Substitutions in a minibinder against a Sphaerotilaceae DNA transformation protein

The site on this DNA transformation protein from Sphaerotilaceae mixes leucines, valines and tryptophans with polar loops and basic side chains. A binder has to cover the nonpolar surface while accommodating the polar groups beside it. The starting design is a 64-residue minibinder that meets the site with two helices.

Target sequence: MPLGPVSAGWLAKVGVHRVADVKARDAVRLYLDVRAIWPAASLNLLWALVALQDGCHWREVAVERRTELLMRLDDLGAAPRRAPSRRPD

Starting binder sequence: MSREEILRAFRRAFDAFFNGAKKKAESEEDKRALEELRSVMWPDWRRDILEKLEEAEAAEEANQ

This is the structural model for those sequences.
């Protein structure tokens, strides 16, 4: 089991090294990129990324914007040429 | 090496990433946001590490 920073480098692997990098990207897309290399990441990470951009606490996001953000996840998973069956027909 | 020592080593690597990012942060708001990210991500990773250690221990017991 590696003990180096590679295991802690998920954000770096998707090009995030500072707060400005998060603010420059769509939070839902960023969450999906991280989850592709770290499947154990929970929705709490998504809430925290959005909260960082909005300047609020992640628990507020989890309560107030849950449905909106889950719809965004579904839409991005159903985008053409990316995920063939995330969208309900 | 004990389970506690393993977790402490991973926690040190985890914290080093966020400490570096916090030194580059330009505001106290950004530092607080990074701390919130750290607080959210560590429990997920700690659980992942523990699950893998338990799997390894179970495999060792089955070979006795």
């Amino acid at each position: 089991m590696p003990l180096g920073p590679v295991s802690a480098g998920w954000l770096a692997k998707v090009g995030v090294h500072r707060v400005a990098d998060v603010k420059a990207r769509d939070a839902v897309r960023l969450y999906l990129d991280v989850r592709a290399i770290w499947p154990a990441a929970s929705l709490n990470l998504l809430w925290a990324l959005v909260a960082l951009q909005d300047g609020c606490h992640w628990r507020e996001v989890a309560v107030e914007r849950r449905t909106e953000l889950l719809m965004r996840l579904d839409d991005l998973g159903a985008a053409p040429r990316r995920a063939p069956s995330r969208r309900p027909d | 090496m004990s389970r506690e020592e393993i977790l402490r080593a991973f926690r040190r690597a985890f914290d080093a990433f966020f400490n570096g990012a916090k030194k580059k942060a330009e505001s106290e708001e950004d530092k607080r946001a990074l701390e919130e990210l750290r607080s959210v991500m560590w429990p997920d990773w700690r659980r992942d590490i523990l699950e893998k250690l338990e799997e390894a221990e179970a495999a060792e017991e089955a070979n006795q």

Every verdict on binding, like every structure, comes from prediction rather than measurement. Each variant is built on the baseline, the best design so far. Residues belong to the binder unless marked as the target's.

1. A33V with W45I underperforms the starting design in silico. In helix 2, A33 originally rests against target L52, and W45 spreads over target S7, A8, W10 and W38. The variant cannot be placed reliably, so its contacts are unknown. Losing the broad aromatic ring or crowding position 33 could each be responsible.

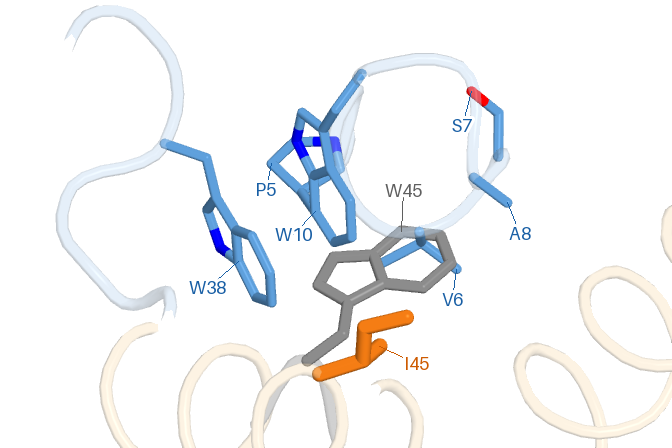
W45I near target S7, A8, W10 and W38, with the old side chain gray, the new one orange and target residues blue. These views use one predicted model apiece and draw its polar contacts as dashes; the text goes by what most predictions agree on, which may be fewer bonds.

2. A21M outperforms the baseline by a wide margin and is carried forward. Alanine in helix 1 only grazes target H17, whereas methionine lies against target H17 and R18. Its long, flexible side chain probably fills unused space. Elsewhere, F17 gains contact with target G9, and D48 gains a hydrogen bond to target W38.

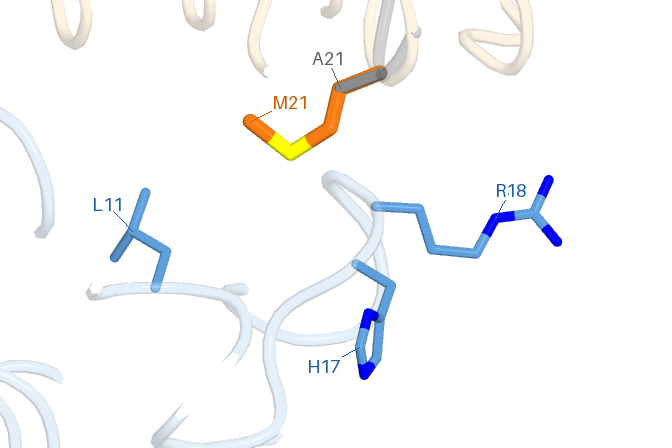
A21M beside target L11, H17 and R18.

3. V40E underperforms severely in silico. Valine in helix 2 sits against target N44, A48 and W58, and no dependable bound arrangement emerges with glutamate. The likely cost is burying a charge on a largely nonpolar surface.

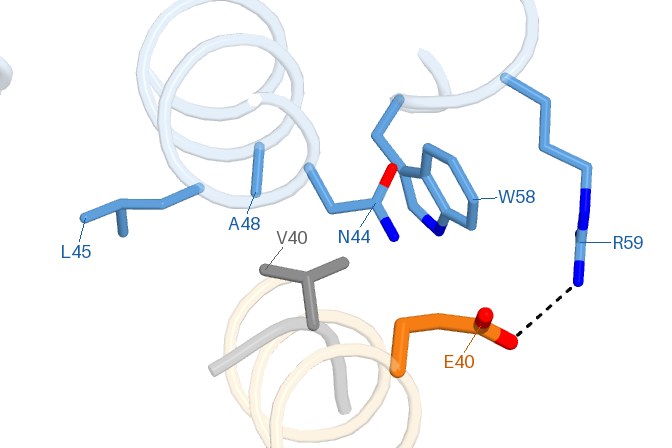
V40E among target N44, A48 and W58.

4. Together, D30H and R32P greatly underperform the baseline. H30 keeps the contact with target V19 but loses aspartate's salt bridge to target K23, while P32 gives up arginine's faint touch on target H57. Proline may also disturb helix 2, although the two effects cannot be separated.

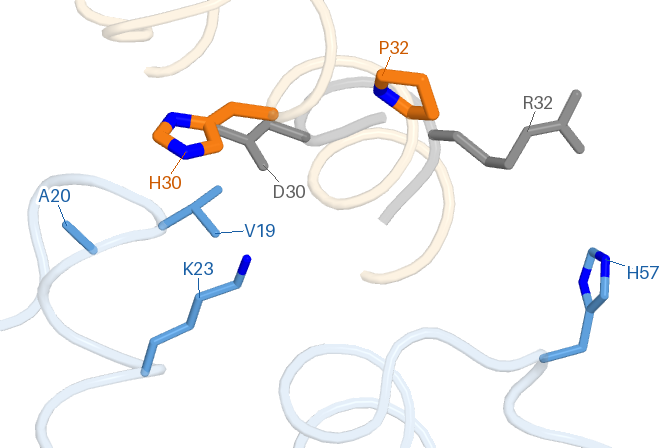
D30H and R32P with target V19, K23 and H57.

5. With D44N, the design underperforms by a large margin. Asparagine in helix 2 still touches target W38, keeps the hydrogen bonds to target S42 and adds one to the backbone of target A40. Packing against target S42 disappears, however, as do contacts of F14, F17 and L37 with target A8, G9 and L52, respectively. This loop may prefer a charged carboxylate as its hydrogen-bond acceptor.

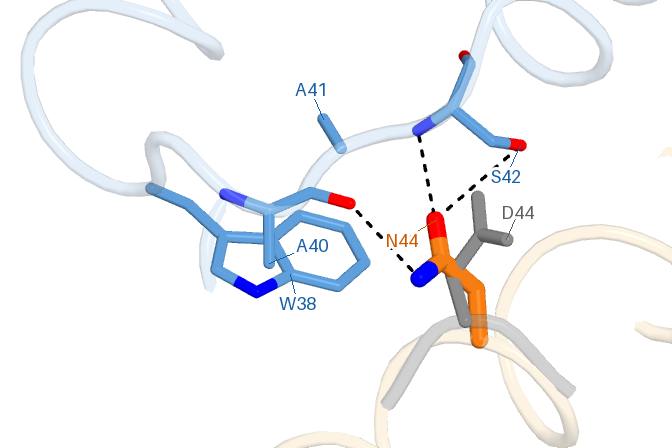
D44N beside target W38, A40 and S42.

6. K52I underperforms in silico. Lysine in helix 2 has no stable partner on the target, while isoleucine reaches target L3. The added contact does not explain the decline, which might reflect the loss of a soluble, helix-friendly residue.

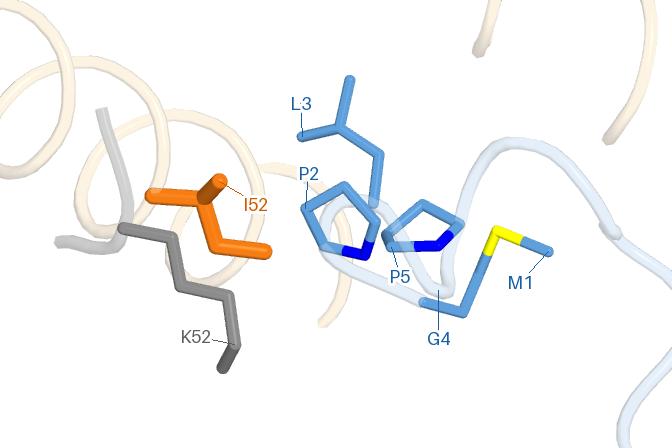
K52I near target P2, L3 and G4.

7. E26D comes out about level with the baseline and is not kept. Neither acid engages the target steadily from this binder loop, which probably explains the tolerance. K24 moves near the similarly charged target R18 and F14 loses target A8, with little net effect.

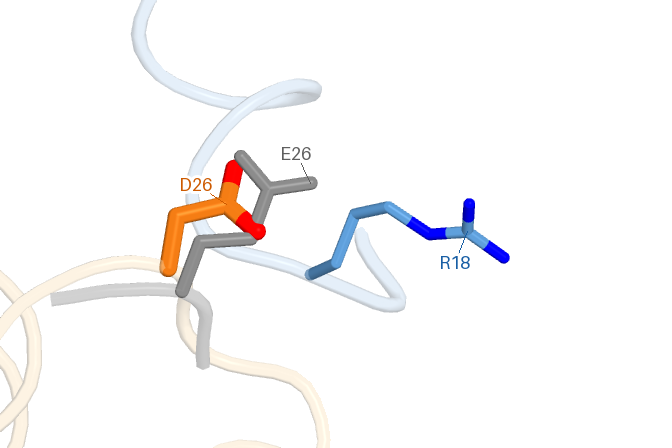
E26D with target R18.

8. The variant carrying R32A and I49L underperforms. Both positions lie in helix 2: alanine drops a marginal contact with target H57, and neither residue at 49 holds onto the target. L37 also loses contact with target A48 and L52, suggesting an indirect change in how the helix sits.

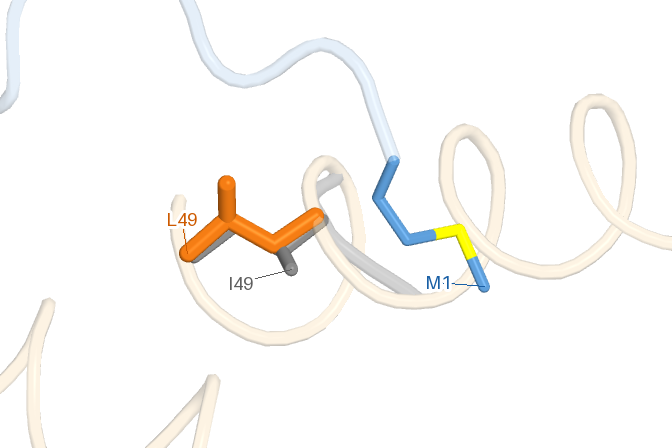
I49L with target M1.

9. L34F underperforms the baseline in silico. Phenylalanine in helix 2 retains leucine's contact with target V19 and adds target R18, while F18 picks up target L11. However, D30 loses its salt bridge to target K23, and L37 leaves target L49. The larger ring seems to gain contacts at its neighbors' expense.

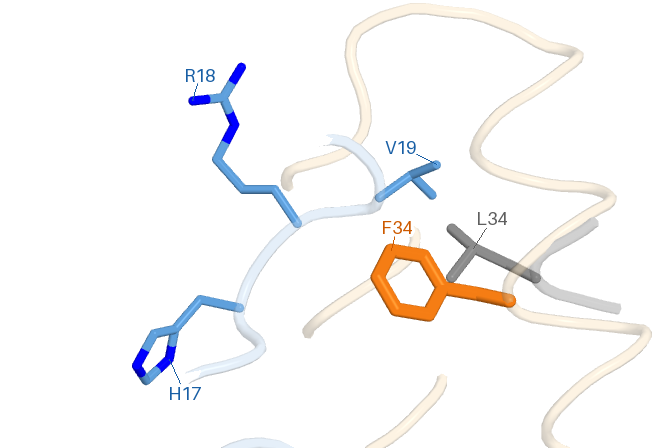
L34F beside target R18 and V19.

10. M41F underperforms heavily. Methionine in helix 2 nestles among target L11, W38 and L45, and phenylalanine touches these plus target W10. Meanwhile F14 parts from target A8, and L37 from target L52. A rigid ring may fit this hydrophobic cluster less well than a flexible chain.

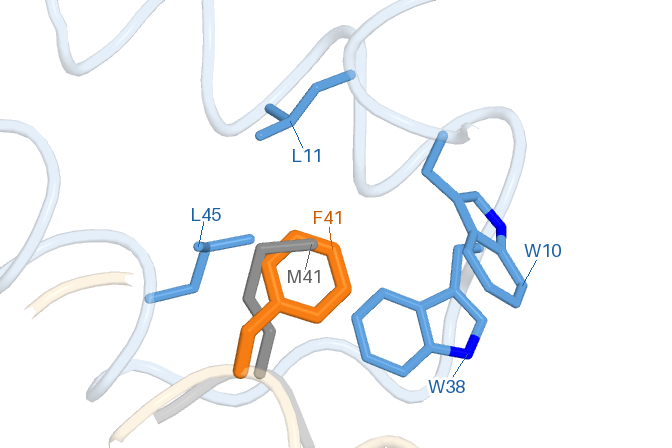
M41F among target W10, L11, W38 and L45.

11. W45F roughly matches the baseline, so tryptophan stays. Phenylalanine preserves the contacts with target S7, A8, W10 and W38 and adds target V6, though F14 loses target A8 and F17 loses target G9. Either aromatic ring appears able to cover this patch.

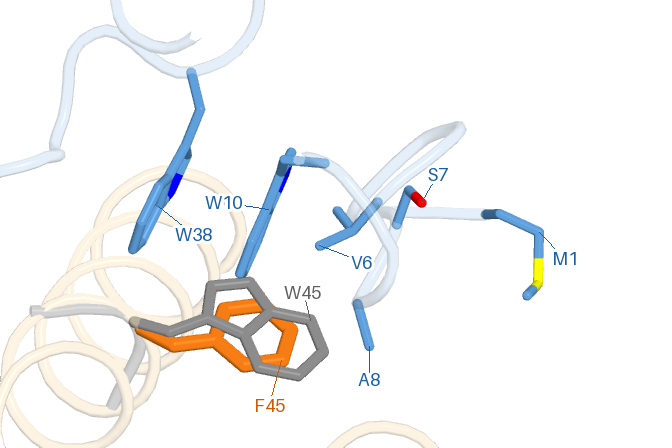
W45F with target V6, S7, A8, W10 and W38.

12. E36D makes no clear difference in silico and is set aside. Glutamate in helix 2 lies against target H57 and W58, hydrogen bonding to the former and to the backbone of the latter. The shorter aspartate keeps only the packing with target W58. M41 gains target W10, while F14 and L37 lose target A8 and L52. Glutamate's hydrogen bonds apparently bring little net benefit.

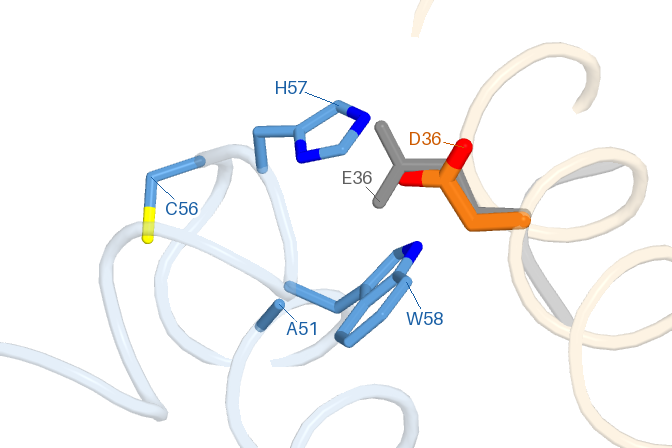
E36D near target C56, H57 and W58.

13. E36Q outperforms in silico and joins A21M in the baseline. Glutamine keeps the packing against target H57 and W58 and the hydrogen bond to the target W58 backbone, but trades the bond to target H57 for one to the backbone of target C56. An amide can donate as well as accept hydrogen bonds, which plausibly suits this loop better than either acid.

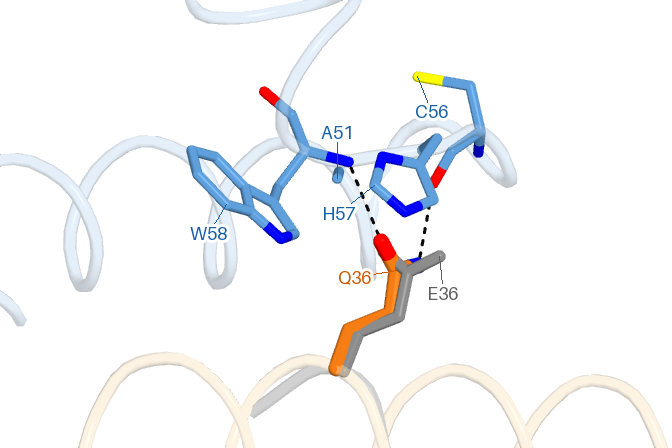
E36Q near target C56, H57 and W58.

14. Combining F10W with D44A underperforms the baseline. In helix 1, phenylalanine touches target L3 and V6, whereas tryptophan touches target P2, L3 and S7. Alanine keeps target W38 but gives up aspartate's packing with target A41 and S42 and its hydrogen bonds to the serine. M41 gains target W10, and F14 loses target A8. The missing hydrogen bonds are a plausible cause, but neither substitution is tested alone.

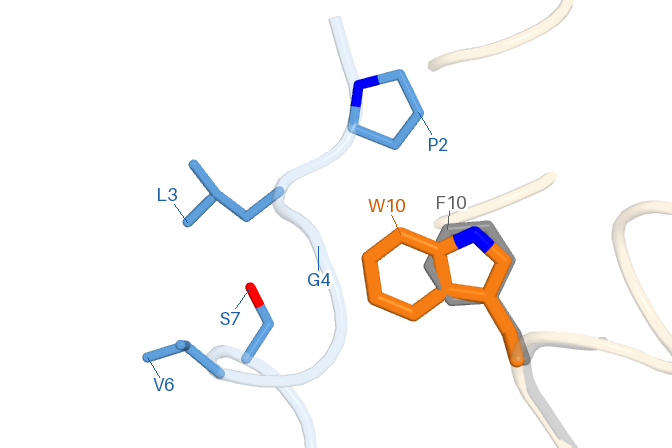
F10W with target P2, L3, V6 and S7.

15. F14L with D48E outperforms in silico, and both are carried forward. Leucine in helix 1 meets target A8, as phenylalanine does. Glutamate in helix 2 likewise preserves the hydrogen bond to target W38 and the contact with target A40, while M41 gains target W10. Such similar contacts leave it unclear which substitution helps, or why.

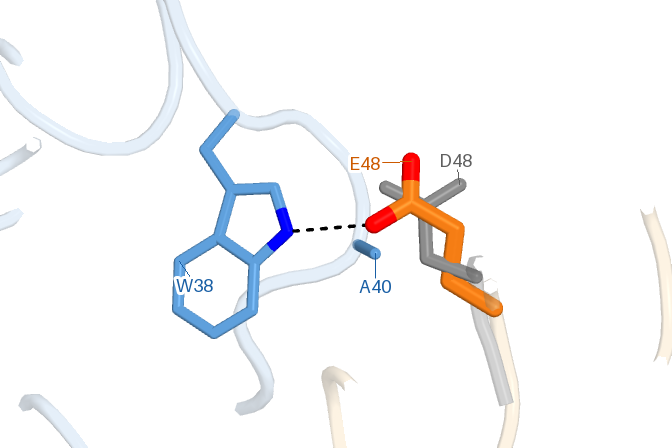
D48E beside target W38 and A40.

16. M21R underperforms the baseline. Methionine's packing against target H17 and R18 gives way to glancing contacts with target A12 and H17. K24 loses a hydrogen bond to the target H17 backbone and moves away from target R18, while F10 gains target G4. A positive charge at 21 is probably unwelcome so near target R18.

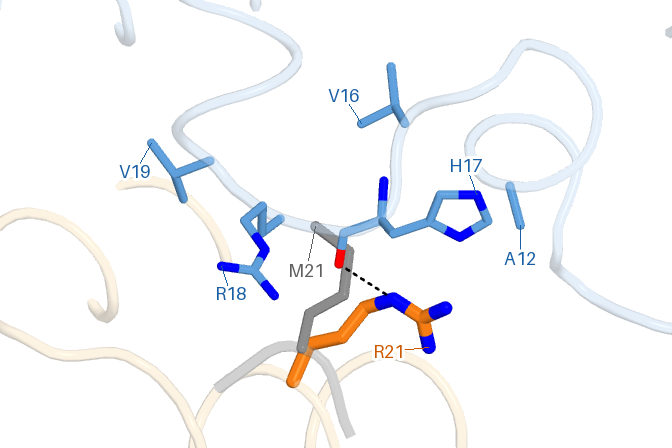
M21R near target A12, H17 and R18.

17. Pairing F17M with E48V underperforms sharply in silico. Phenylalanine in helix 1 covers target G9, L11 and A12, but methionine only skims target A8, G9 and L11. Valine cannot make glutamate's hydrogen bond and scarcely reaches target W38 and A40. L14, K24 and D44 also lose contacts, although L37 gains target L52. Either weakened site could account for the drop.

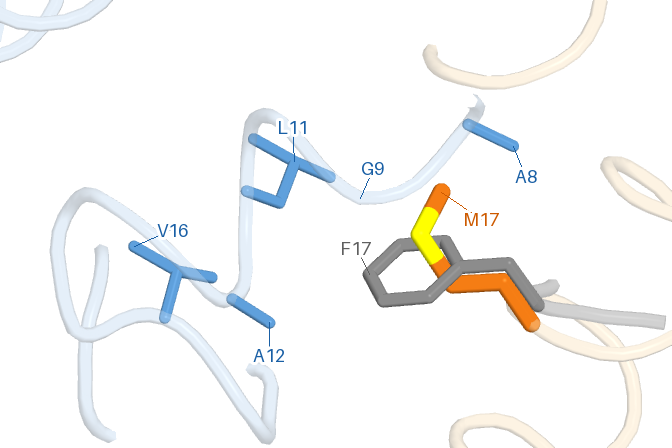
F17M with target A8, G9, L11 and A12.

18. F18Q with L37F underperforms by a wide margin. In the baseline, F18 in helix 1 just brushes target L11, and L37 in helix 2 fits against target A48 and L49. The variant yields no trustworthy model of the complex. A ring at 37 may crowd the target helix, or glutamine at 18 may weaken the binder's own packing.

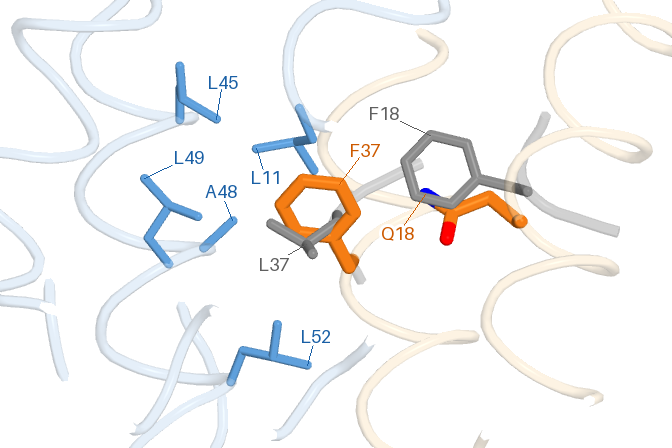
L37F and F18Q near target L11, A48 and L49.

The best design in the series is variant 15, which carries F14L, A21M, E36Q and D48E. It far outperforms the start in silico, and its interface is predicted with confidence.

Final binder sequence: MSREEILRAFRRALDAFFNGMKKKAESEEDKRALEQLRSVMWPDWRREILEKLEEAEAAEEANQ

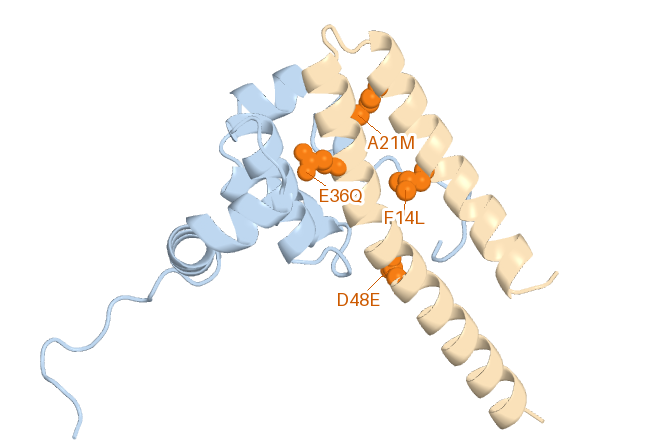
The final complex, with the target pale blue, the binder pale orange and side chains that differ from the start as orange spheres.

The predictions favor a hydrophobic center with closely fitted side chains. On helix 1, F17 covers target G9, L11 and A12, and a long, uncharged M21 reaches target H17 and R18, giving the largest improvement. On helix 2, A33, L34, L37 and V40 supply aliphatic packing, flexible M41 sits among the target's tryptophans and leucines, and position 45 accepts either tryptophan or phenylalanine.

Around that center, the models favor an amide at 36 for the backbone of target C56 and W58, and aspartate at 44 for target S42. The best design also keeps D30 opposite target K23, while L14 and E48 are supported only as a pair. The predictions argue against a negative charge at 40, a positive charge at 21, aromatic rings at 34 or 41, asparagine at 44 and isoleucine at 52, even where the substitution adds a contact.